Client: The target is a CheY-like chemotaxis protein from Alphaproteobacteria, possibly just one domain of it.

Target sequence: MIVEDQAILAMELEMVLGDAGYRVVGCAMDQASAFAIAEREAPELALVDVNLLDGLTGPDLAARLVQDSGIAVIFLTANPEQIPDGYAGALGAVSKPFDEQTIQDAVAFAARFRSTGRVGEVPRRLRPAPWLATLGRADI

Starting nanobody, numbered straight along the chain like the target: QVQLVESGGGLVQAEGSLRLSCLVSGDSFVANPVGWYRQAPGKQREFVARINVAGDITYADSVRGRFTISKDNSKKTLYLQMGSLQPEDTAVYYCRLANGRDYWGQGTQVTVSS

Co-folded model of the target and the binder:
Amino acid sequence: MIVEDQAILAMELEMVLGDAGYRVVGCAMDQASAFAIAEREAPELALVDVNLLDGLTGPDLAARLVQDSGIAVIFLTANPEQIPDGYAGALGAVSKPFDEQTIQDAVAFAARFRSTGRVGEVPRRLRPAPWLATLGRADI
Amino acid sequence: QVQLVESGGGLVQAEGSLRLSCLVSGDSFVANPVGWYRQAPGKQREFVARINVAGDITYADSVRGRFTISKDNSKKTLYLQMGSLQPEDTAVYYCRLANGRDYWGQGTQVTVSS
């Protein structure tokens, strides 16, 4: 799922992910549409813009997608300082502007984490959530 | 396939305590939010507590201060320590894992007598 209020950027993301072999089950421009897609399509991953049409609502949306639906989240942002310290339960963030490889690497990282429960190698242009660094060590 | 098995339910007197456990199969436990819900007879299933993948904990207002949720990733086990139990806490307690889809255990009965 893509949550982005800039239609041209949402179309670019859909093309990049489609070319990489991922199925984009929906694009949302606001919270209500994102929740409708989450309920209907049960996506495994969401790319969520930190700033949407109604302001800095991306982190709150991400928290609800993670907590309520267990959807993995990666933030898209020009302003990573606007992300809460806990990343709202998101896996990480990609800075705008980004290239196609950066998006593909971020999505592959999220897919590996969801399937294995292991962090593995963090892509160079992905800012990982701080809690990922402590995830496995708490069980030693 | 995700399977969840609850245990630790039973009959307890008011003001008593119980500890519920939920064993989750597979590697999905670490990567997904997990939580407890309950359903009293004739009522809708209601949220009790959850831990998201980042370790953030949320409680329903009705249990805050009395119940403690925790998990052990190495044992793939979710816990609910229930204290100061009241008759209104009587319900079937369900373990939930969410990964875009909902996975539920069969539930464990908790009965609090007055």
């Amino acid at each position: 799922m893509i949550v982005e209020d800039q239609a041209i950027l949402a179309m670019e993301l859909e093309m990049v992910l489609g070319d990489a072999g991922y199925r984009v089950v929906g694009c949302a421009m606001d919270q209500a549409s994102a929740f409708a897609i989450a309920e209907r399509e049960a996506p495994e991953l969401a790319l969520v813009d930190v700033n949407l049409l109604d302001g800095l609502t991306g982190p709150d949306l991400a928290a609800r997608l993670v907590q309520d639906s267990g959807i993995a989240v990666i933030f898209l942002t020009a302003n990573p300082e606007q992300i809460p310290d806990g990343y709202a339960g998101a896996l990480g963030a990609v800075s705008k502007p980004f290239d196609e490889q950066t998006i593909q690497d971020a999505v592959a990282f999220a897919a590996r984490f969801r399937s294995t429960g292991r962090v593995g190698e963090v892509p160079r242009r992905l800012r990982p959530a701080p809690w990922l660094a402590t995830l496995g060590r708490a069980d030693i | 396939q995700v399977q969840l098995v609850e245990s630790g339910g039973g009959l307890v007197q008011a003001e008593g305590s119980l500890r519920l456990s939920c064993l989750v199969s597979g590697d999905s436990f670490v990567a997904n939010p997990v939580g407890w819900y309950r359903q009293a007879p004739g009522k809708q299933r209601e949220f009790v507590a959850r831990i998201n993948v980042a370790g953030d904990i949320t409680y329903a207002d009705s249990v805050r201060g009395r119940f403690t949720i925790s998990k052990d990733n190495s044992k793939k086990t979710l816990y609910l320590q229930m204290g100061s139990l009241q008759p209104e806490d009587t319900a079937v307690y369900y373990c939930r894992l969410a990964n875009g889809r909902d996975y539920w255990g069969q539930g464990t009965q908790v009965t609090v007598s007055s």

The structures and binding changes discussed here are a computational model's predictions, not observations. The first edit is N99K. The binder's N99 makes a backbone hydrogen bond to the target's R114. Give me a call on N99K: keep, cut, or indifferent?

Consultant: Cut; predicted binding worsens. The model finds no placement for K99 that it trusts, so there are no new contacts to read. Lysine does bring a positive charge towards R114, which is positive too, and that may hurt in this setting. The template stays as it was.

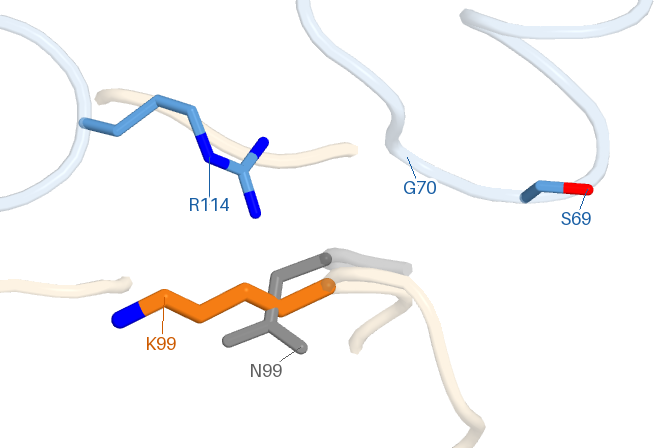
N99K in close-up, with the old side chain in gray, the new one in orange and the target's S69, G70 and R114 in blue. These views use one predicted model apiece and draw its polar contacts as dashes; only those that persist from model to model count as bonds in the text.

Client: Next is P33F+G100L. The binder's P33 packs against the target's G70, and its G100 pairs backbone to backbone with S69 and G70. Tighter or looser binding after P33F+G100L?

Consultant: Looser, by the model's prediction. Neither F33 nor L100 gets a reliable placement. Both edits add bulk where the binder sits close to the target, so crowding is a plausible cause, but the round can't say which edit does the harm. The template is unchanged.

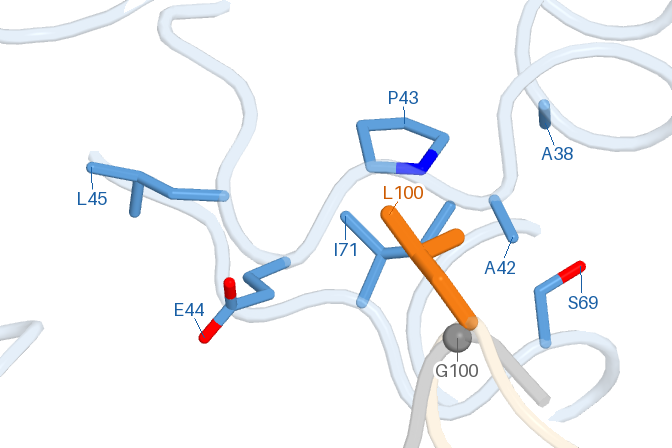
G100L laid onto the earlier design's pose, near the target's A42, P43, E44 and S69.

Client: Then V53I+N99D. V53 packs on the target's F113 and W131, and N99 still has its backbone bond to R114. Does V53I+N99D leave the binding affinity of the binder intact?

Consultant: No, predicted affinity drops. The modelled interface is too uncertain to show what I53 or D99 touches. A negative aspartate near the positive R114 might have been expected to help, so simple charge doesn't explain the loss. Neither edit is carried forward.

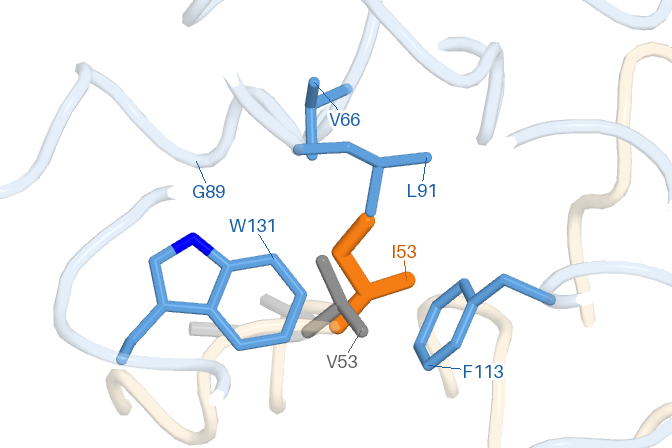
V53I beside the target's V66, F113 and W131.

Client: What about N52R+V53R? N52 only brushes the target's V66 and Q67, while V53 packs on F113 and W131. Could N52R+V53R cost the binder some of its grip on the target?

Consultant: Yes, the grip is predicted to loosen. Again the model commits to no pose. The likelier problem is at 53, where a charged arginine replaces a greasy valine facing two aromatic residues, though the edits were never separated. The template keeps N52 and V53.

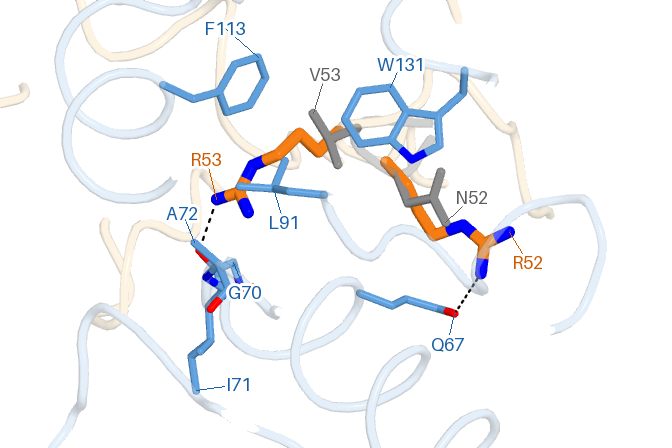
V53R and N52R near the target's Q67, F113 and W131.

Client: Now V30S+G100R. V30 packs on the target's L135, and G100 has its backbone pairing with S69 and G70. Give me a call on V30S+G100R: keep, cut, or indifferent?

Consultant: Cut; binding is expected to worsen. No dependable contacts come back for S30 or R100. Serine is smaller and more polar than valine, so it probably offers L135 less, but the arginine could equally be to blame. The template stands.

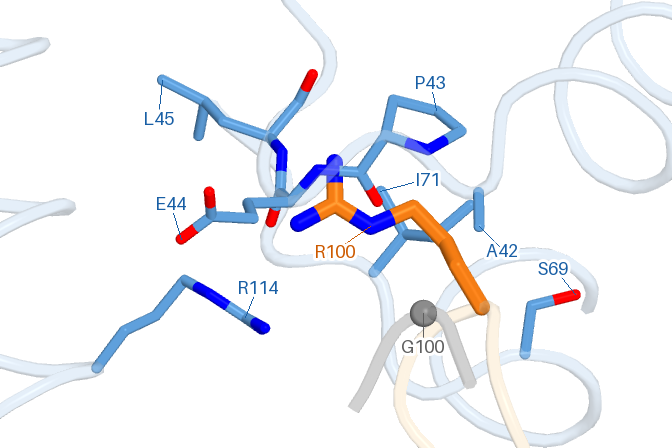
G100R laid onto the earlier design's pose, near the target's A42, E44, S69 and R114.

Client: A single edit this time, S28N. S28 has no steady contact with the target. Tighter or looser binding after S28N?

Consultant: Neither, really; predicted binding is about the same. N28 only grazes the target's R114, and so light a touch probably adds little. The edit is not carried forward, so the template still has S28.

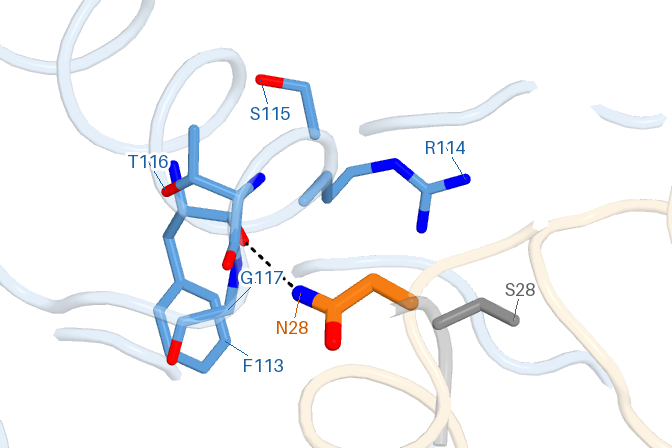
S28N near the target's R114, S115 and T116.

Client: The next round is S28N+N32F. S28 is still without a steady contact, and N32 lightly touches the target's G70 and R114. Does S28N+N32F leave the binding affinity of the binder intact?

Consultant: No, predicted affinity increases, and by a large margin. F32 now packs on R114, N28 lightly touches R114 and S115, and the binder's P33 gains packing on Q67. Since S28N alone is flat, the gain seems to depend on F32, at least alongside N28. An aromatic ring can pack well against a positively charged arginine. Both edits enter the template.

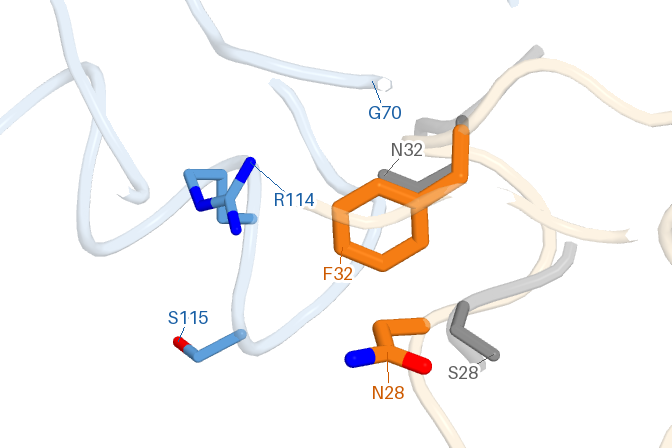
S28N and N32F near the target's G70, R114 and S115.

Client: On that new template, take R50H+N99R. R50 packs on the target's Q67, and N99 has its backbone bond to R114. Could R50H+N99R cost the binder some of its grip on the target?

Consultant: Yes, the model expects a looser grip. H50 holds Q67 with both packing and a hydrogen bond, but P33 and N52 lose their packing on that residue. R99 ends up close to R114, and two positive charges there may repel, though the paired edits leave the cause unsettled. The template doesn't change.

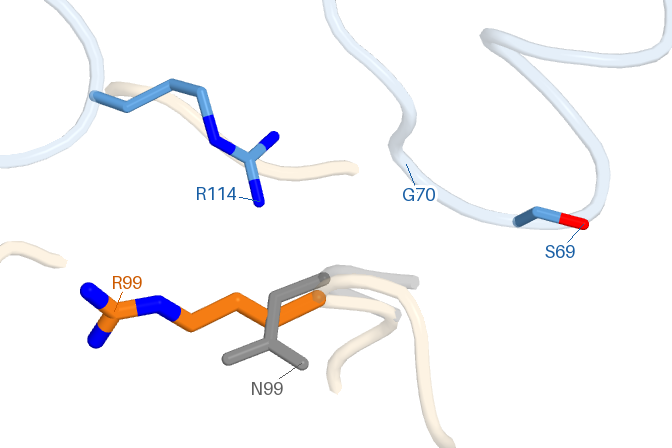
N99R near the target's S69, G70 and R114.

Client: N52S+G100S, then. N52 now packs on the target's Q67, and G100 pairs backbone to backbone with S69. Give me a call on N52S+G100S: keep, cut, or indifferent?

Consultant: Cut; predicted binding worsens. S100 keeps the pairing with S69 and packs on A42, and N28 gains packing on T116. Against that, S52 has no steady contact, A98 no longer packs on S69, and N99 loses its bond to R114. Serine is shorter than asparagine, which may be why position 52 lets go of Q67. Both edits are dropped.

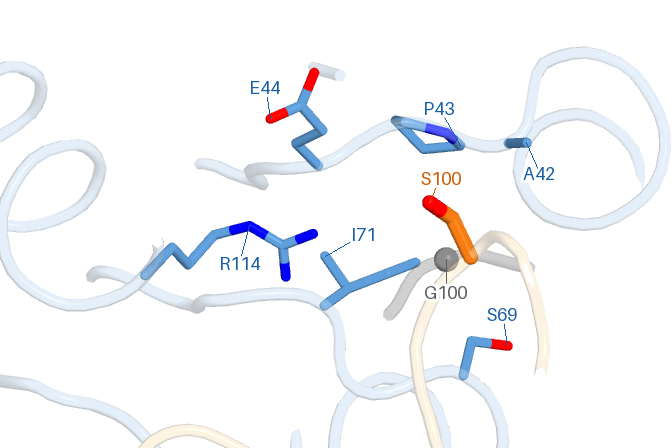
G100S near the target's A42, P43, S69 and R114.

Client: Here is A54V+A98V. A54 packs on the target's W131, and A98 packs on S69. Tighter or looser binding after A54V+A98V?

Consultant: Much looser, as predicted. The model can't place the variant with confidence. Valine is bulkier than alanine, and there may be little spare room beside S69, but the two edits can't be told apart. The template keeps both alanines.

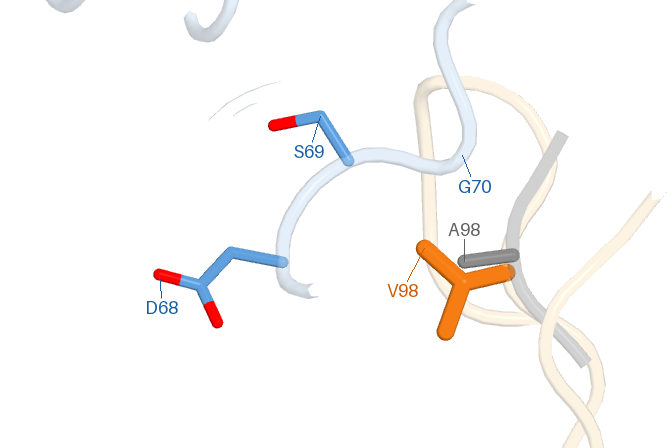
A98V near the target's D68, S69 and G70.

Client: G100N comes alone. G100 still pairs through its backbone with the target's S69. Does G100N leave the binding affinity of the binder intact?

Consultant: No, predicted affinity drops sharply. There is no trustworthy pose, so the cause stays open. One possibility is that a side chain, where glycine has none, crowds the loop in this template. G100 stays.

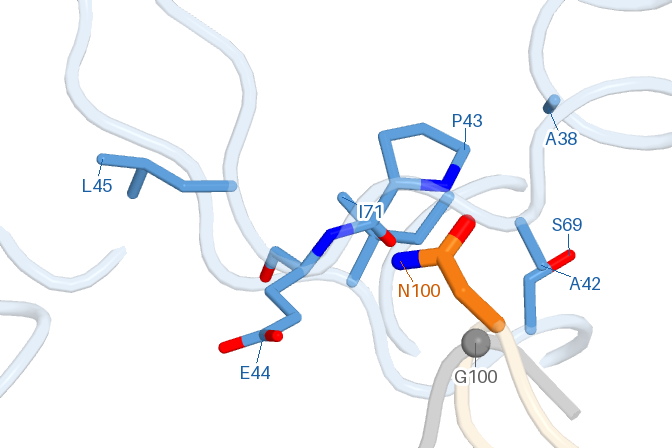
G100N laid onto the earlier design's pose, near the target's A42, P43, E44 and S69.

Client: And R101D? R101 touches the target's A42 and S69 only lightly. Could R101D cost the binder some of its grip on the target?

Consultant: Yes, a great deal of it, according to the model. D101 has no reliable placement. The edit turns a positive charge into a negative one, yet contacts as light as R101's don't account for so large a loss. The template keeps R101.

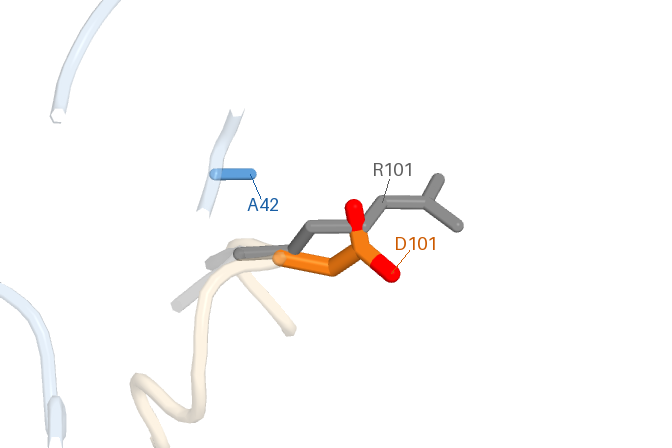
R101D laid onto the earlier design's pose, near the target's A42.

Client: Try A31G+V53I. A31 packs on the target's F113 and R114, and V53 on F113 and W131. Give me a call on A31G+V53I: keep, cut, or indifferent?

Consultant: Cut; binding is predicted to be far worse. Neither new residue is placed with any certainty. Glycine removes the small side chain that packs at 31, a likely cost, but V53I may share the blame. Nothing is carried forward.

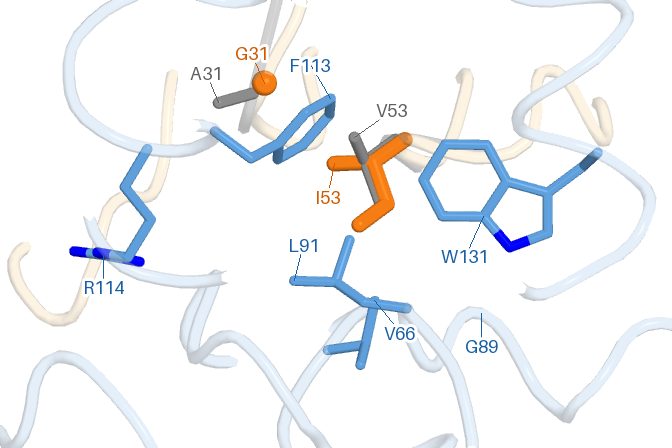
V53I and A31G near the target's F113, R114 and W131.

Client: Now A54P+N99K. A54 packs on the target's W131, and N99 has its backbone bond to R114. Tighter or looser binding after A54P+N99K?

Consultant: Tighter, the model predicts. P54 packs on both W131 and G89, while K99 lightly touches S69, G70 and R114 in place of the old backbone bond. Elsewhere N28 packs on T116, R50 hydrogen-bonds Q67 and V53 reaches V66. Proline offers more greasy surface than alanine, which probably suits W131, but the pair was never split. K99 did poorly alone on the starting design, so its effect seems to depend on its surroundings. Both edits join the template.

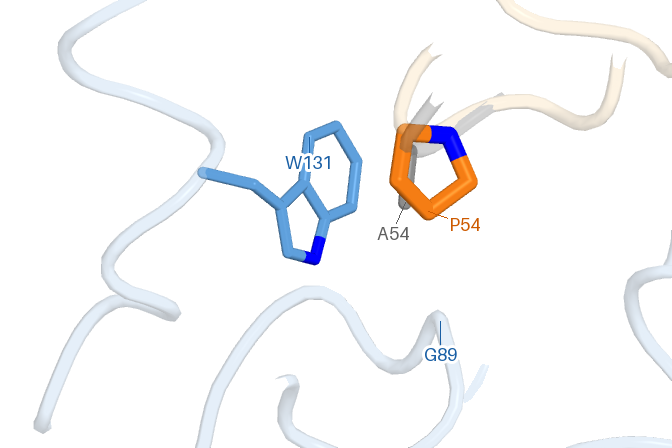
A54P near the target's G89 and W131.

Client: The next edits are I51M+V53G. I51 packs on the target's I140, and V53 on V66, F113 and W131. Does I51M+V53G leave the binding affinity of the binder intact?

Consultant: No, predicted affinity drops. M51 and G53 both lack steady contacts. N28 gains a side-chain hydrogen bond to the backbone of S115, A31 packs on W131 and F32 on G70, but N28 loses T116, A31 loses R114 and R50 loses its bond to Q67. Glycine has no side chain to cover the greasy patch V53 filled, a likely part of the loss. The template is unchanged.

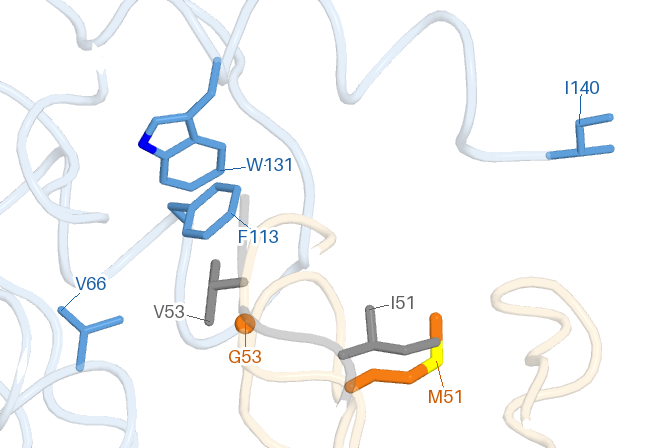
V53G and I51M near the target's V66, F113, W131 and I140.

Client: R96H is on its own. R96's side chain hydrogen-bonds to the backbone of the target's D68. Could R96H cost the binder some of its grip on the target?

Consultant: Yes, predicted grip falls heavily. H96 finds no steady contact and the whole binder shifts. V30 loses G117, R50 its bond to Q67, and K71 its packing on I140. Histidine is shorter than arginine and may not reach D68. R96 stays in the template.

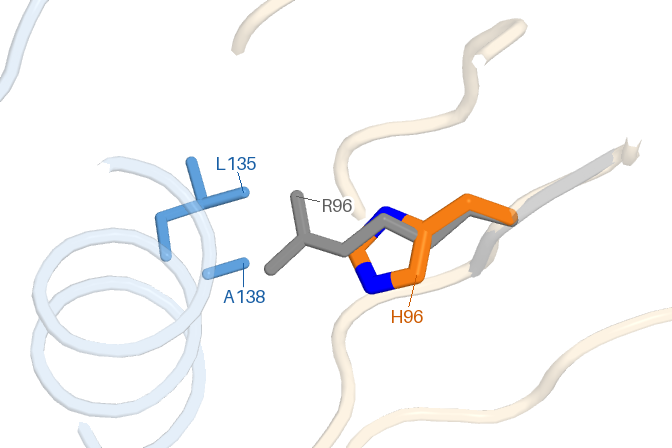
R96H, with the old binder laid onto the new pose, near the target's L135 and A138.

Client: Take N28Q+A98N. N28's side chain hydrogen-bonds to the backbone of the target's R114 and packs on T116, while A98 packs on S69. Give me a call on N28Q+A98N: keep, cut, or indifferent?

Consultant: Cut; the model expects far worse binding. It offers no firm pose for Q28 or N98. Both new side chains are larger than the ones they replace, so a poorer fit is plausible, with no way to apportion the damage. The template keeps N28 and A98.

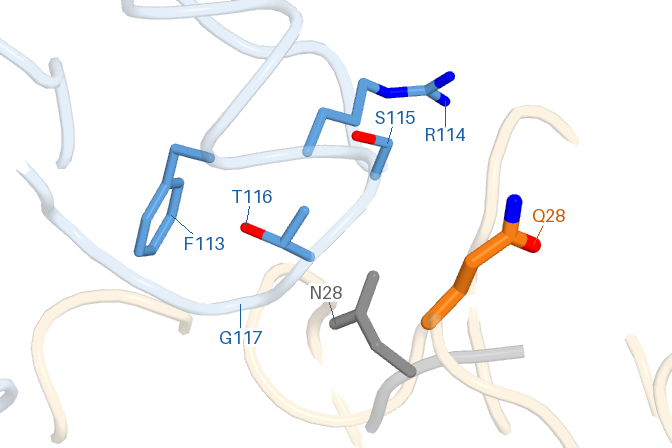
N28Q near the target's R114, S115 and T116.

Client: G100N again, now on the template with P54 and K99. G100 pairs backbone to backbone with the target's S69. Tighter or looser binding after G100N?

Consultant: Tighter, by prediction. N100 keeps the pairing with S69, and its side chain hydrogen-bonds to the backbone of A42. It also packs on P43 and E44 and hydrogen-bonds R114. A polar side chain with polar partners is a likely source of the gain. The same edit was far worse before P54 and K99 were present, so the setting matters, though the contacts don't show how. N100 enters the template.

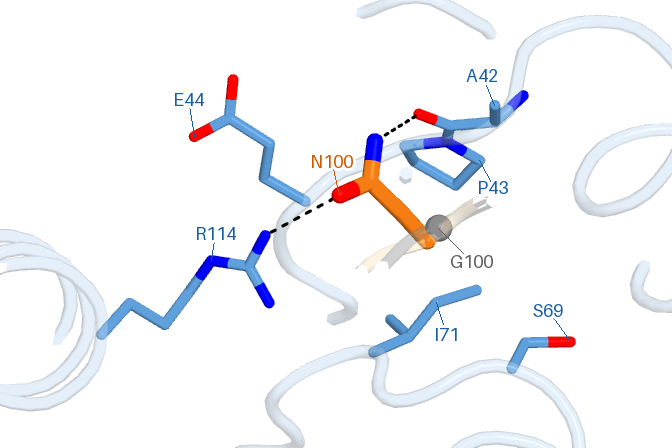
G100N near the target's A42, P43, E44, S69 and R114.

Client: Which design comes out best overall?

Consultant: This last template, with S28N+N32F+A54P+N99K+G100N. It is predicted to bind far better than the starting nanobody, and the model is moderately confident in its interface.

Best design: QVQLVESGGGLVQAEGSLRLSCLVSGDNFVAFPVGWYRQAPGKQREFVARINVPGDITYADSVRGRFTISKDNSKKTLYLQMGSLQPEDTAVYYCRLAKNRDYWGQGTQVTVSS

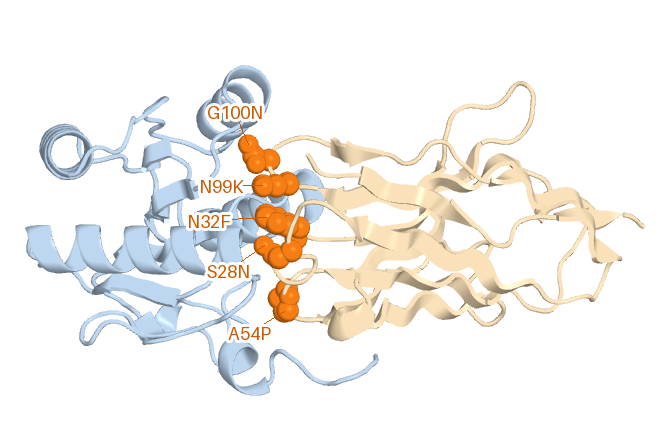
The whole final complex, with the target in pale blue, the binder in pale orange and the side chains that differ from the start as orange spheres.

Client: So what does this target want from a binder?

Consultant: The predictions favor greasy side chains of the right size against its greasy patches. Keep valine at 53, facing V66, F113 and W131; isoleucine, arginine and glycine all came with losses, though always beside another edit. Proline at 54 appears to suit W131. V30 against L135 and I51 against I140 look worth keeping, on thinner evidence.

Around R114, they favor an aromatic at 32 and asparagine at 28, whose side chain reaches backbone there. Small alanines fit at 31 and 98; avoid bulk at 98, where valine and asparagine both came with large losses in paired edits.

Hold on to R96, which bonds to the backbone of D68, and to R101; each lost heavily when changed alone. R50 and N52 give Q67 polar company, and P33 packs beside them.

Treat 99 and 100 as dependent on their surroundings. Lysine at 99 is favored only alongside P54, and asparagine at 100 only once both were in place. Leucine, arginine and serine at 100 all came with losses in paired edits. One loose end is the binder's D72, which sits near the target's D139, a pairing of like charges that no round tested.